# Designing a minibinder against a LisH domain-containing protein

The target, a LisH domain-containing protein from a marine sediment metagenome: MPHIKDIDRDLYDTTLKNPAPNPGVLNYQLTLVIIEYLRVHGLKYKTCNDIVGALTNCLHEFQRQVQDPYEDEKIAENGNVYAAMVTPPVV

The starting design, a 65-residue minibinder: GYSEDEKIARELIAIFILIYRIALGPMDDEAVEENFNMFADVYLELGGKLSREELRRIYDEVLNQ

Backbone model:
Amino acid sequence: MPHIKDIDRDLYDTTLKNPAPNPGVLNYQLTLVIIEYLRVHGLKYKTCNDIVGALTNCLHEFQRQVQDPYEDEKIAENGNVYAAMVTPPVV
Amino acid sequence: GYSEDEKIARELIAIFILIYRIALGPMDDEAVEENFNMFADVYLELGGKLSREELRRIYDEVLNQ
Repeated sequence: MPHIKDIDRDLYDTTLKNPAPNPGVLNYQLTLVIIEYLRVHGLKYKTCNDIVGALTNCLHEFQRQVQDPYEDEKIAENGNVYAAMVTPPVV
Repeated sequence: GYSEDEKIARELIAIFILIYRIALGPMDDEAVEENFNMFADVYLELGGKLSREELRRIYDEVLNQ
């Protein structure tokens, strides 16, 4: 993970003062972050692509760091689902 | 659908649908209406050039992809 300078982390770590208590508020907070990014950088195709890239990278990091270890544990318990199925199709 | 204005709308629609599905799961008919209205209000407020009628057509296309 690229190192963000300590002073920059302090500035940006505190942008959310009220943690979301449920998925509905989480959806709202994510939407507000997206809207502010659009407001600052403009309603442009590049800005939209930046947003898609950020969301995709964030999801990928979560899957790599959190869900993939959980899924490996689940496979160990229940067996390999793909071993009981055909090879996943090529896209 | 090949204009720059339509490309921007389609991208923003996809973003609003994605955020909703990640946070709340599948959209029922009421959620679709709410999601569309939020997207359209933001698009127009930020200076988008397409009409709300055009946005509805494009939204439905993206939703059904």

The target site is mostly helical. Its hydrophobic middle includes Leu30, Ile34, Ile51, Val52 and Leu55, with Pro23, Gly24 and Asn27 at one end and Leu43, Lys44 and Tyr45 at the other. The binder lays its first helix along this surface, while its second helix meets the target around Ile35, Leu38 and Arg39.

All structures and outcomes here come from computer prediction, with nothing measured at the bench. Each trial mutates the best design so far, called the reference, and is compared with it.

## The ends of the site, at target Tyr45 and Asn27

What happens when binder Glu11 changes to Thr? Predicted affinity holds about steady, and the reference stays. In the first helix, Glu11 hydrogen-bonds to target Tyr45 and rests against Tyr45 and Cys48. The shorter Thr keeps only the Cys48 contact, while binder Ile15 picks up target Ile34. The hydrogen bond appears dispensable.

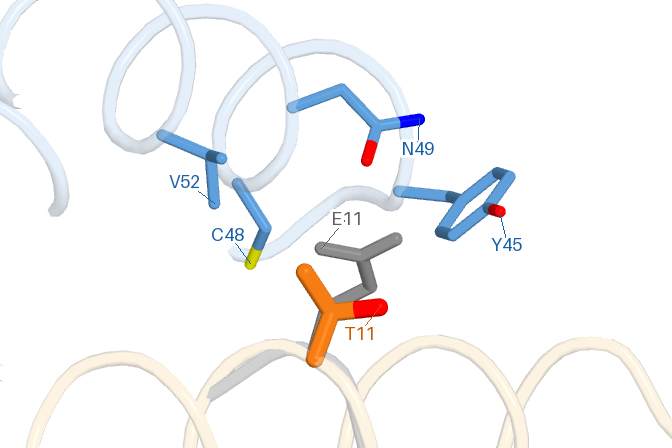
Binder Glu11 to Thr, with the old side chain gray, the new one orange, and target Tyr45, Cys48, Asn49 and Val52 blue. Throughout, dashed lines are the polar contacts of just the one model drawn; the text counts only contacts that most of the models share.

What about binder Glu11 to Asp? This is predicted to be harmless, but brings no clear gain and is not kept. Asp carries the same charge on a shorter side chain, touching target Tyr45 and Cys48 without the hydrogen bond.

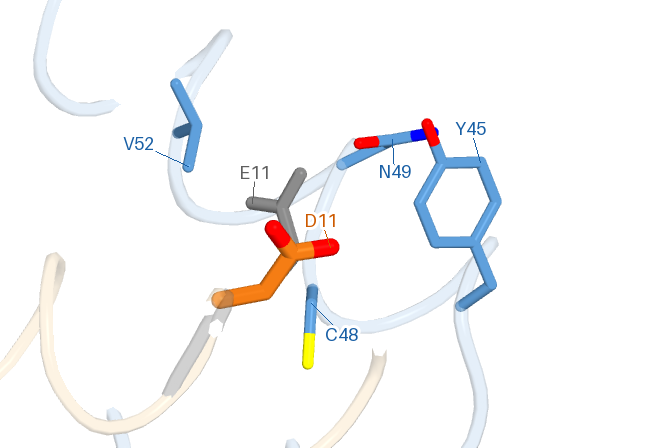
Binder Glu11 to Asp, beside target Tyr45 and Cys48.

How does binder Leu24 to Glu fare? It comes out ahead in the prediction and becomes the reference. At the end of the first helix, Leu lies against target Pro23, Gly24 and Asn27. Glu preserves those contacts and adds a hydrogen bond to Asn27, so the gain probably comes from giving that amide a polar partner.

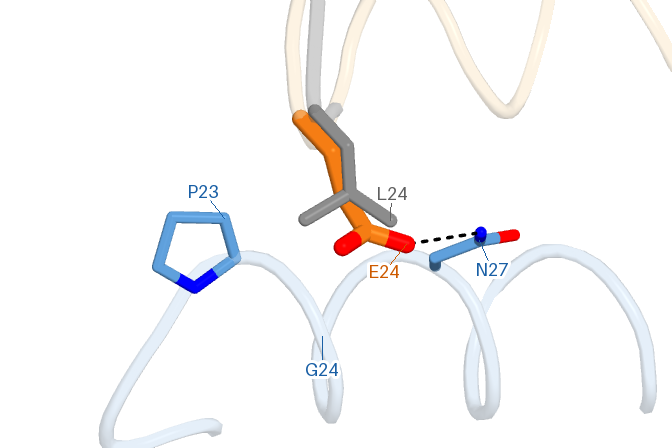
Binder Leu24 to Glu, with target Pro23, Gly24 and Asn27.

What does binder Glu11 to Gln do? The prediction is about level, so Glu stays. Gln makes the same hydrogen bond to target Tyr45 and still touches Tyr45 and Cys48, suggesting that a negative charge is unnecessary here.

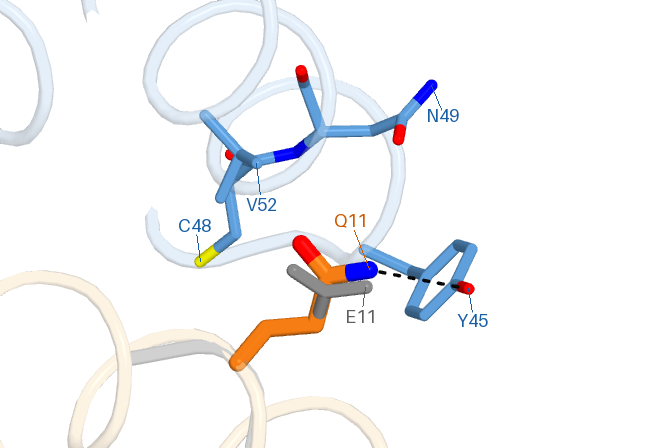
Binder Glu11 to Gln, near target Tyr45 and Cys48.

And binder Glu24 to Ser? Predicted affinity falls, and Glu is retained. The variant cannot be placed reliably on the target, so its contacts are unknown. Ser may be too short to reproduce the way Glu covers target Pro23 and Gly24 and bonds to Asn27.

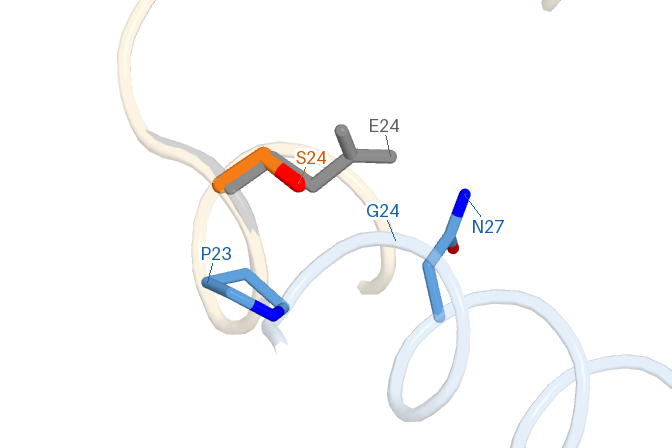
Binder Glu24 to Ser, with target Pro23, Gly24 and Asn27.

## The patch around target Leu38 and Leu43

What follows from binder Leu12 to Asp? The design comes out far behind in the prediction and is dropped. Leu12, in the first helix, only grazes target Leu38, Leu43 and Cys48, yet with Asp no dependable arrangement of the complex emerges. Placing a charge in such nonpolar surroundings is probably costly, whether to the interface or to the binder's own fold.

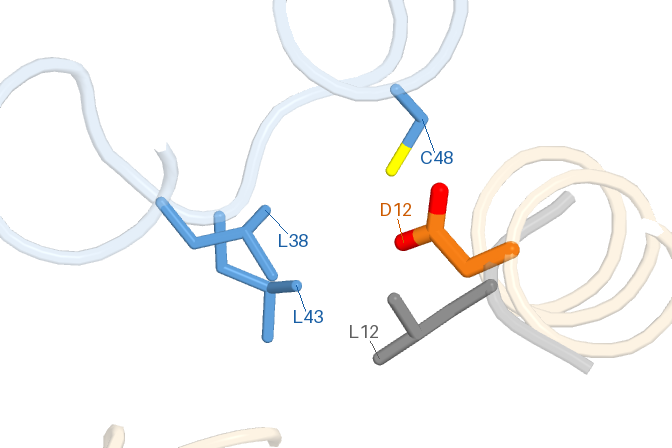
Binder Leu12 to Asp, overlaid on the earlier design's pose, with target Leu38, Leu43 and Cys48.

How does binder Leu46 to Trp turn out? It is predicted to be harmful, so Leu stays. From the second helix, Leu fits against target Leu38, Arg39 and Leu43. With Trp the binder's placement becomes uncertain, perhaps because the large indole ring does not fit that space.

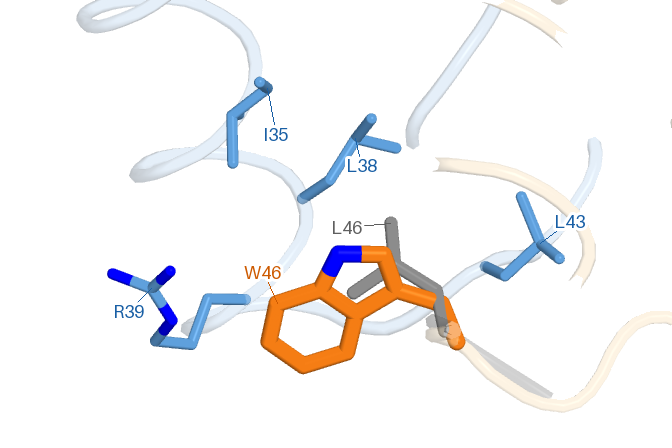
Binder Leu46 to Trp, with target Ile35, Leu38, Arg39 and Leu43.

## The binder's first helix and its surroundings

What if binder Ala14 changes to Lys and Leu63 to Ala? Predicted affinity rises, and both mutations enter the reference. Neither position 14, in the first helix, nor 63, in the third, touches the target consistently before or after. Binder Glu11 even loses its hydrogen bond to target Tyr45. The contacts do not explain the gain, and neither mutation can be credited alone.

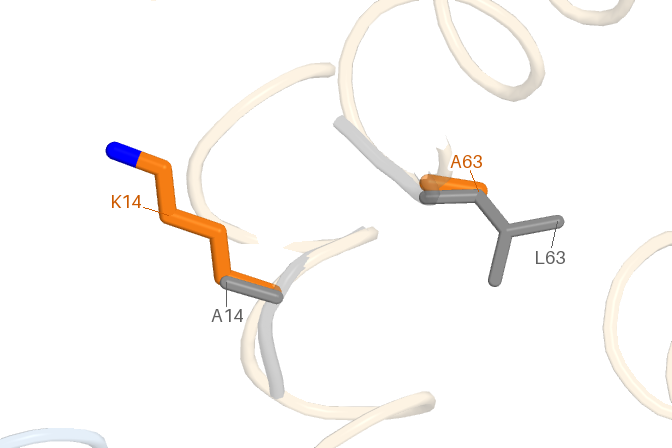
Binder Ala14 to Lys and Leu63 to Ala, with no target residue near enough to draw.

How about binder Leu18 to Tyr with Ala23 to Phe? Predicted affinity falls sharply, and the pair is discarded. Leu18 sits against target Leu55, whereas Tyr only brushes Leu55 and Leu59. Ala23 meets target Leu26 and Asn27, and Phe adds Pro23 and Leu30. Meanwhile, binder Ile19 loses target Leu30, and binder Glu24 stops packing against target Pro23 and Asn27. The added bulk may disturb how the helix sits, though either ring could be responsible.

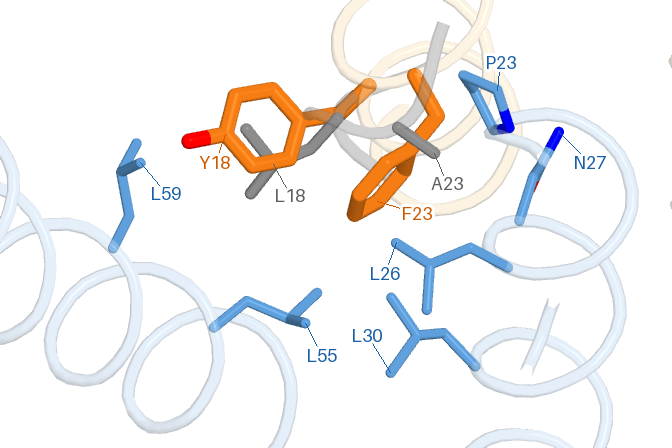
Binder Leu18 to Tyr and Ala23 to Phe, with target Pro23, Leu26, Asn27, Leu30, Leu55 and Leu59.

What comes of binder Ile15 to Leu plus Ile19 to Met? The pair is predicted to be very harmful, and the reference stands. Ile15 contacts target Ile34, Cys48, Ile51 and Val52, while Ile19 contacts target Asn27, Leu30, Ile34 and Leu55. The variant yields no trustworthy model of the complex. Both replacements are hydrophobic, so shape probably matters at one or both positions.

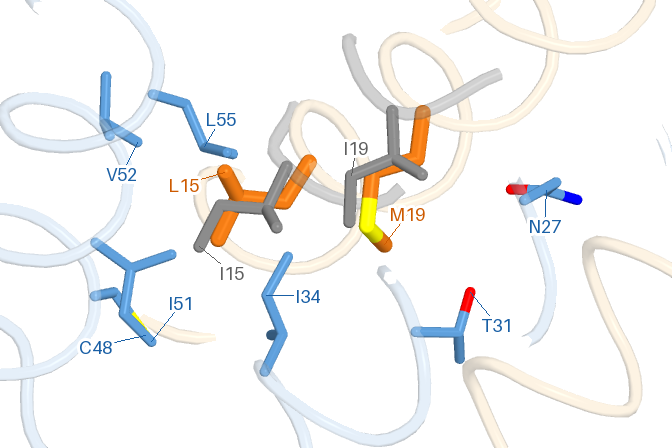
Binder Ile15 to Leu and Ile19 to Met, with target residues including Asn27, Ile34, Val52 and Leu55.

Where do binder Glu11 to Arg and Glu24 to Ser leave the design? It lands far behind in the prediction, and neither is kept. Arg stays against target Tyr45, trades Cys48 for Val52 and hydrogen-bonds to Asn49. Ser loses target Asn27 and only skims Pro23 and Gly24. Since Ser alone sets back an earlier reference, it likely contributes, but Arg's share is unknown.

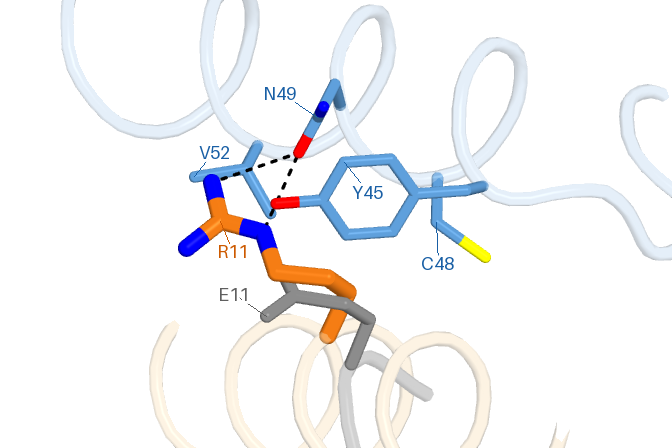
Binder Glu11 to Arg, with target Tyr45, Cys48, Asn49 and Val52.

What is the effect of binder Phe16 to Asp with Gly48 to Asp? Predicted affinity drops steeply, leaving the reference unchanged. Phe16 leans on target Thr31, and Gly48, in a binder loop, lightly touches target Leu43. The variant's position on the target is unresolved. Replacing an aromatic ring with a charge could spoil packing, and losing Gly could strain the loop, but this trial cannot separate the two.

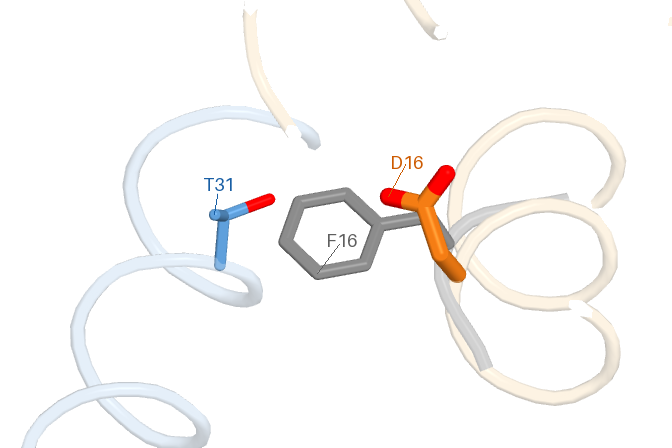
Binder Phe16 to Asp, overlaid on the earlier design's pose, with target Thr31.

How do binder Glu24 to Pro and Val42 to Leu fare together? They come out far behind in the prediction and are set aside. Pro has none of Glu's steady contacts with target Pro23, Gly24 and Asn27. In the second helix, Leu touches target Ile35 as Val does. Binder Ile19 gains a backbone hydrogen bond to target Asn27 but loses Leu30, and binder Ala23 loses target Leu26. Pro may distort the helix end, although a cost from Leu42 cannot be excluded.

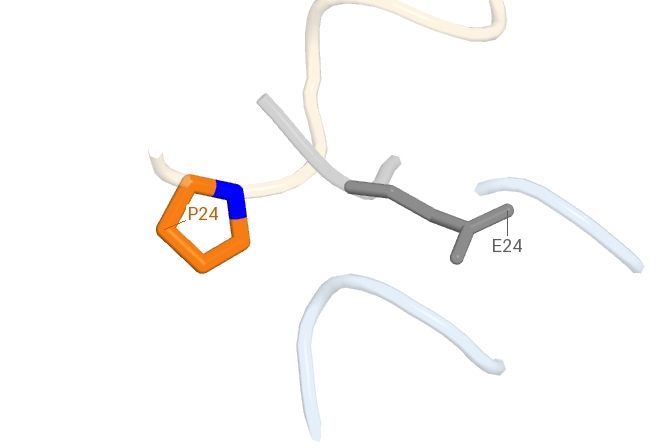
Binder Glu24 to Pro, with the old binder overlaid on the new pose and no target residue near enough to draw.

What about binder Glu24 to Trp? It is predicted to be harmful, and Glu remains. Trp still covers target Pro23, Gly24 and Asn27 but makes no hydrogen bond to Asn27. As with the original Leu, packing alone seems to be worth less here.

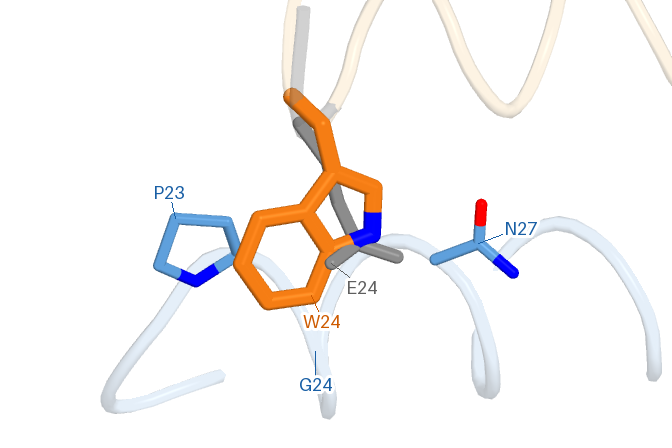
Binder Glu24 to Trp, with target Pro23, Gly24 and Asn27.

What happens with binder Ile15 to Ala? Predicted affinity rises, making this the reference. Ile presses against target Ile34, Cys48, Ile51 and Val52, while Ala only grazes Ile34, Ile51, Val52 and Leu55. However, binder Phe16 now reaches target Ile34, and binder Glu11 regains its hydrogen bond to target Tyr45. A small side chain that favors helices may let its neighbors settle more comfortably.

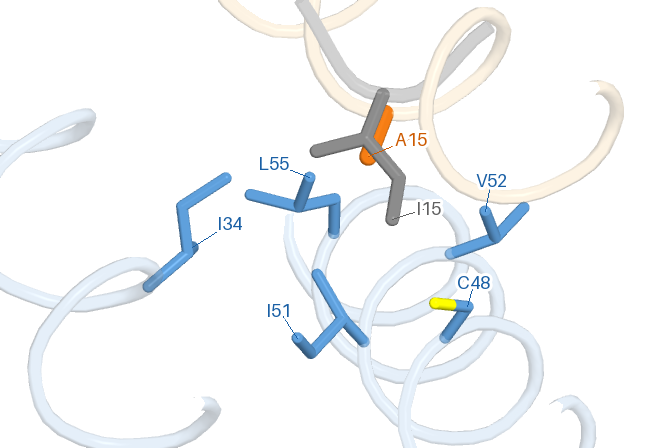
Binder Ile15 to Ala, with target Ile34, Cys48, Ile51, Val52 and Leu55.

And binder Glu11 to Tyr with Ile19 to Val? The combination is predicted to be very harmful and is not adopted. Tyr loses the hydrogen bond to target Tyr45 but extends its contacts from Tyr45 and Cys48 to Asn49 and Val52. Val retains Ile's target partners, Asn27, Leu30, Ile34 and Leu55, and binder Leu12 gains target Leu38. These contacts offer no clear explanation for so large a loss.

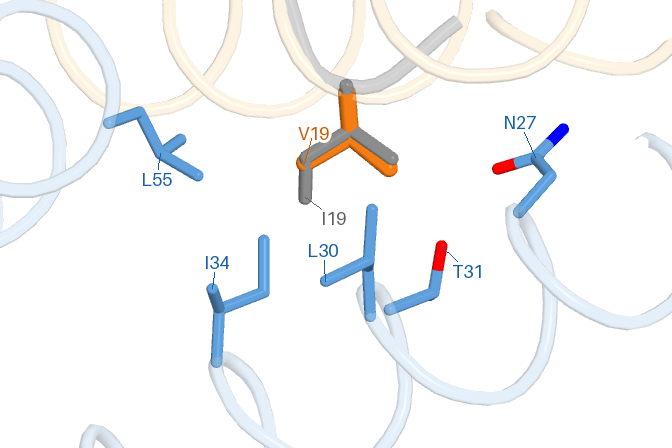
Binder Ile19 to Val, with target Asn27, Leu30, Thr31, Ile34 and Leu55.

## The polar edges of the interface

What does binder Glu24 to Asn do? Predicted affinity is about the same, so the reference keeps Glu. Asn packs against only target Pro23 but preserves the hydrogen bond to Asn27, suggesting that this bond matters more than charge. Elsewhere, binder Glu11 loses its bond to target Tyr45.

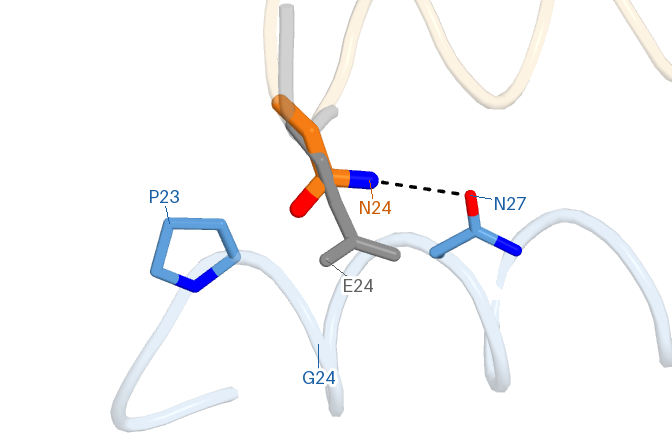
Binder Glu24 to Asn, with target Pro23, Gly24 and Asn27.

How does binder Lys7 to Met compare? It comes out roughly even in the prediction and is not carried forward. Early in the first helix, either side chain lies against target Tyr45, so a long nonpolar stretch may be enough. The bond from binder Glu11 to Tyr45 again disappears without evident cost.

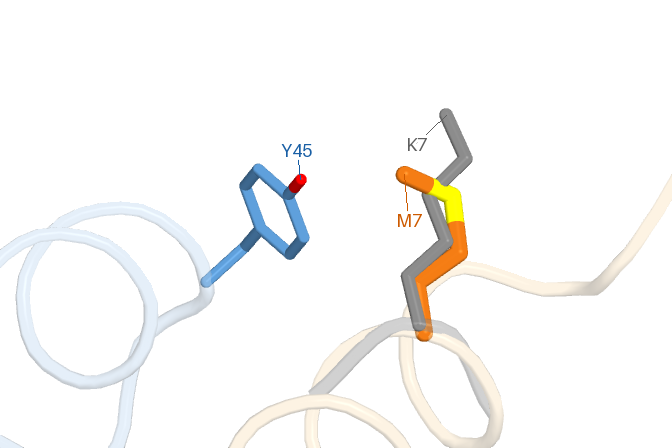
Binder Lys7 to Met, beside target Tyr45.

## The whole interface

The best design carries Ala14 to Lys, Ile15 to Ala, Leu24 to Glu and Leu63 to Ala. It comes out far ahead of the start in the prediction, with a confidently modelled interface.

Its sequence: GYSEDEKIARELIKAFILIYRIAEGPMDDEAVEENFNMFADVYLELGGKLSREELRRIYDEVANQ

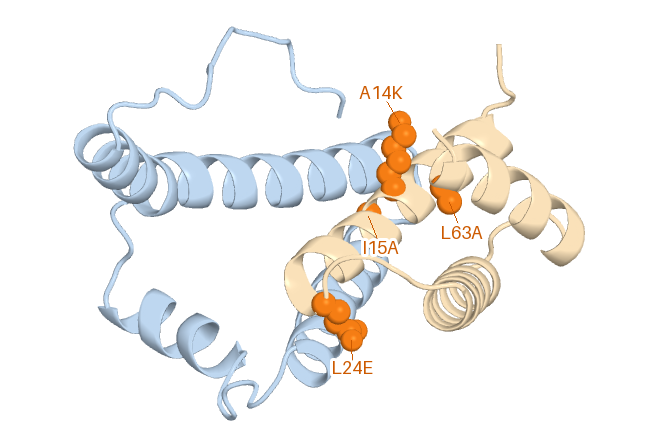
The final complex, with the target pale blue, the binder pale orange, and side chains that differ from the start as orange spheres.

What does this target want from a binder? The predictions favor a hydrophobic first-helix face, with binder Ile8, Leu12, Phe16, Leu18, Ile19 and Ile22 along the site and a small Ala at position 15. From the second helix, Met38, Val42, Tyr43 and Leu46 cover target Thr31, Ile35, Leu38 and Leu43, while binder Glu45 forms a salt bridge with target Arg39. Most of these roles rest on modelled contacts rather than individual mutations.

At binder position 24, the predictions favor a side chain that hydrogen-bonds to target Asn27, as Glu and Asn do. Near target Tyr45 they are more permissive, accepting Lys or Met at binder position 7 and Glu, Gln, Asp or Thr at 11.

They disfavor Asp at binder position 12, Trp at 46, and Leu, Ser or Trp at 24. Changes at 16, 18, 19 and 23 call for caution, although their predicted losses come only from paired mutations. Overall, the predictions appear to reward a comfortable fit more than additional contact.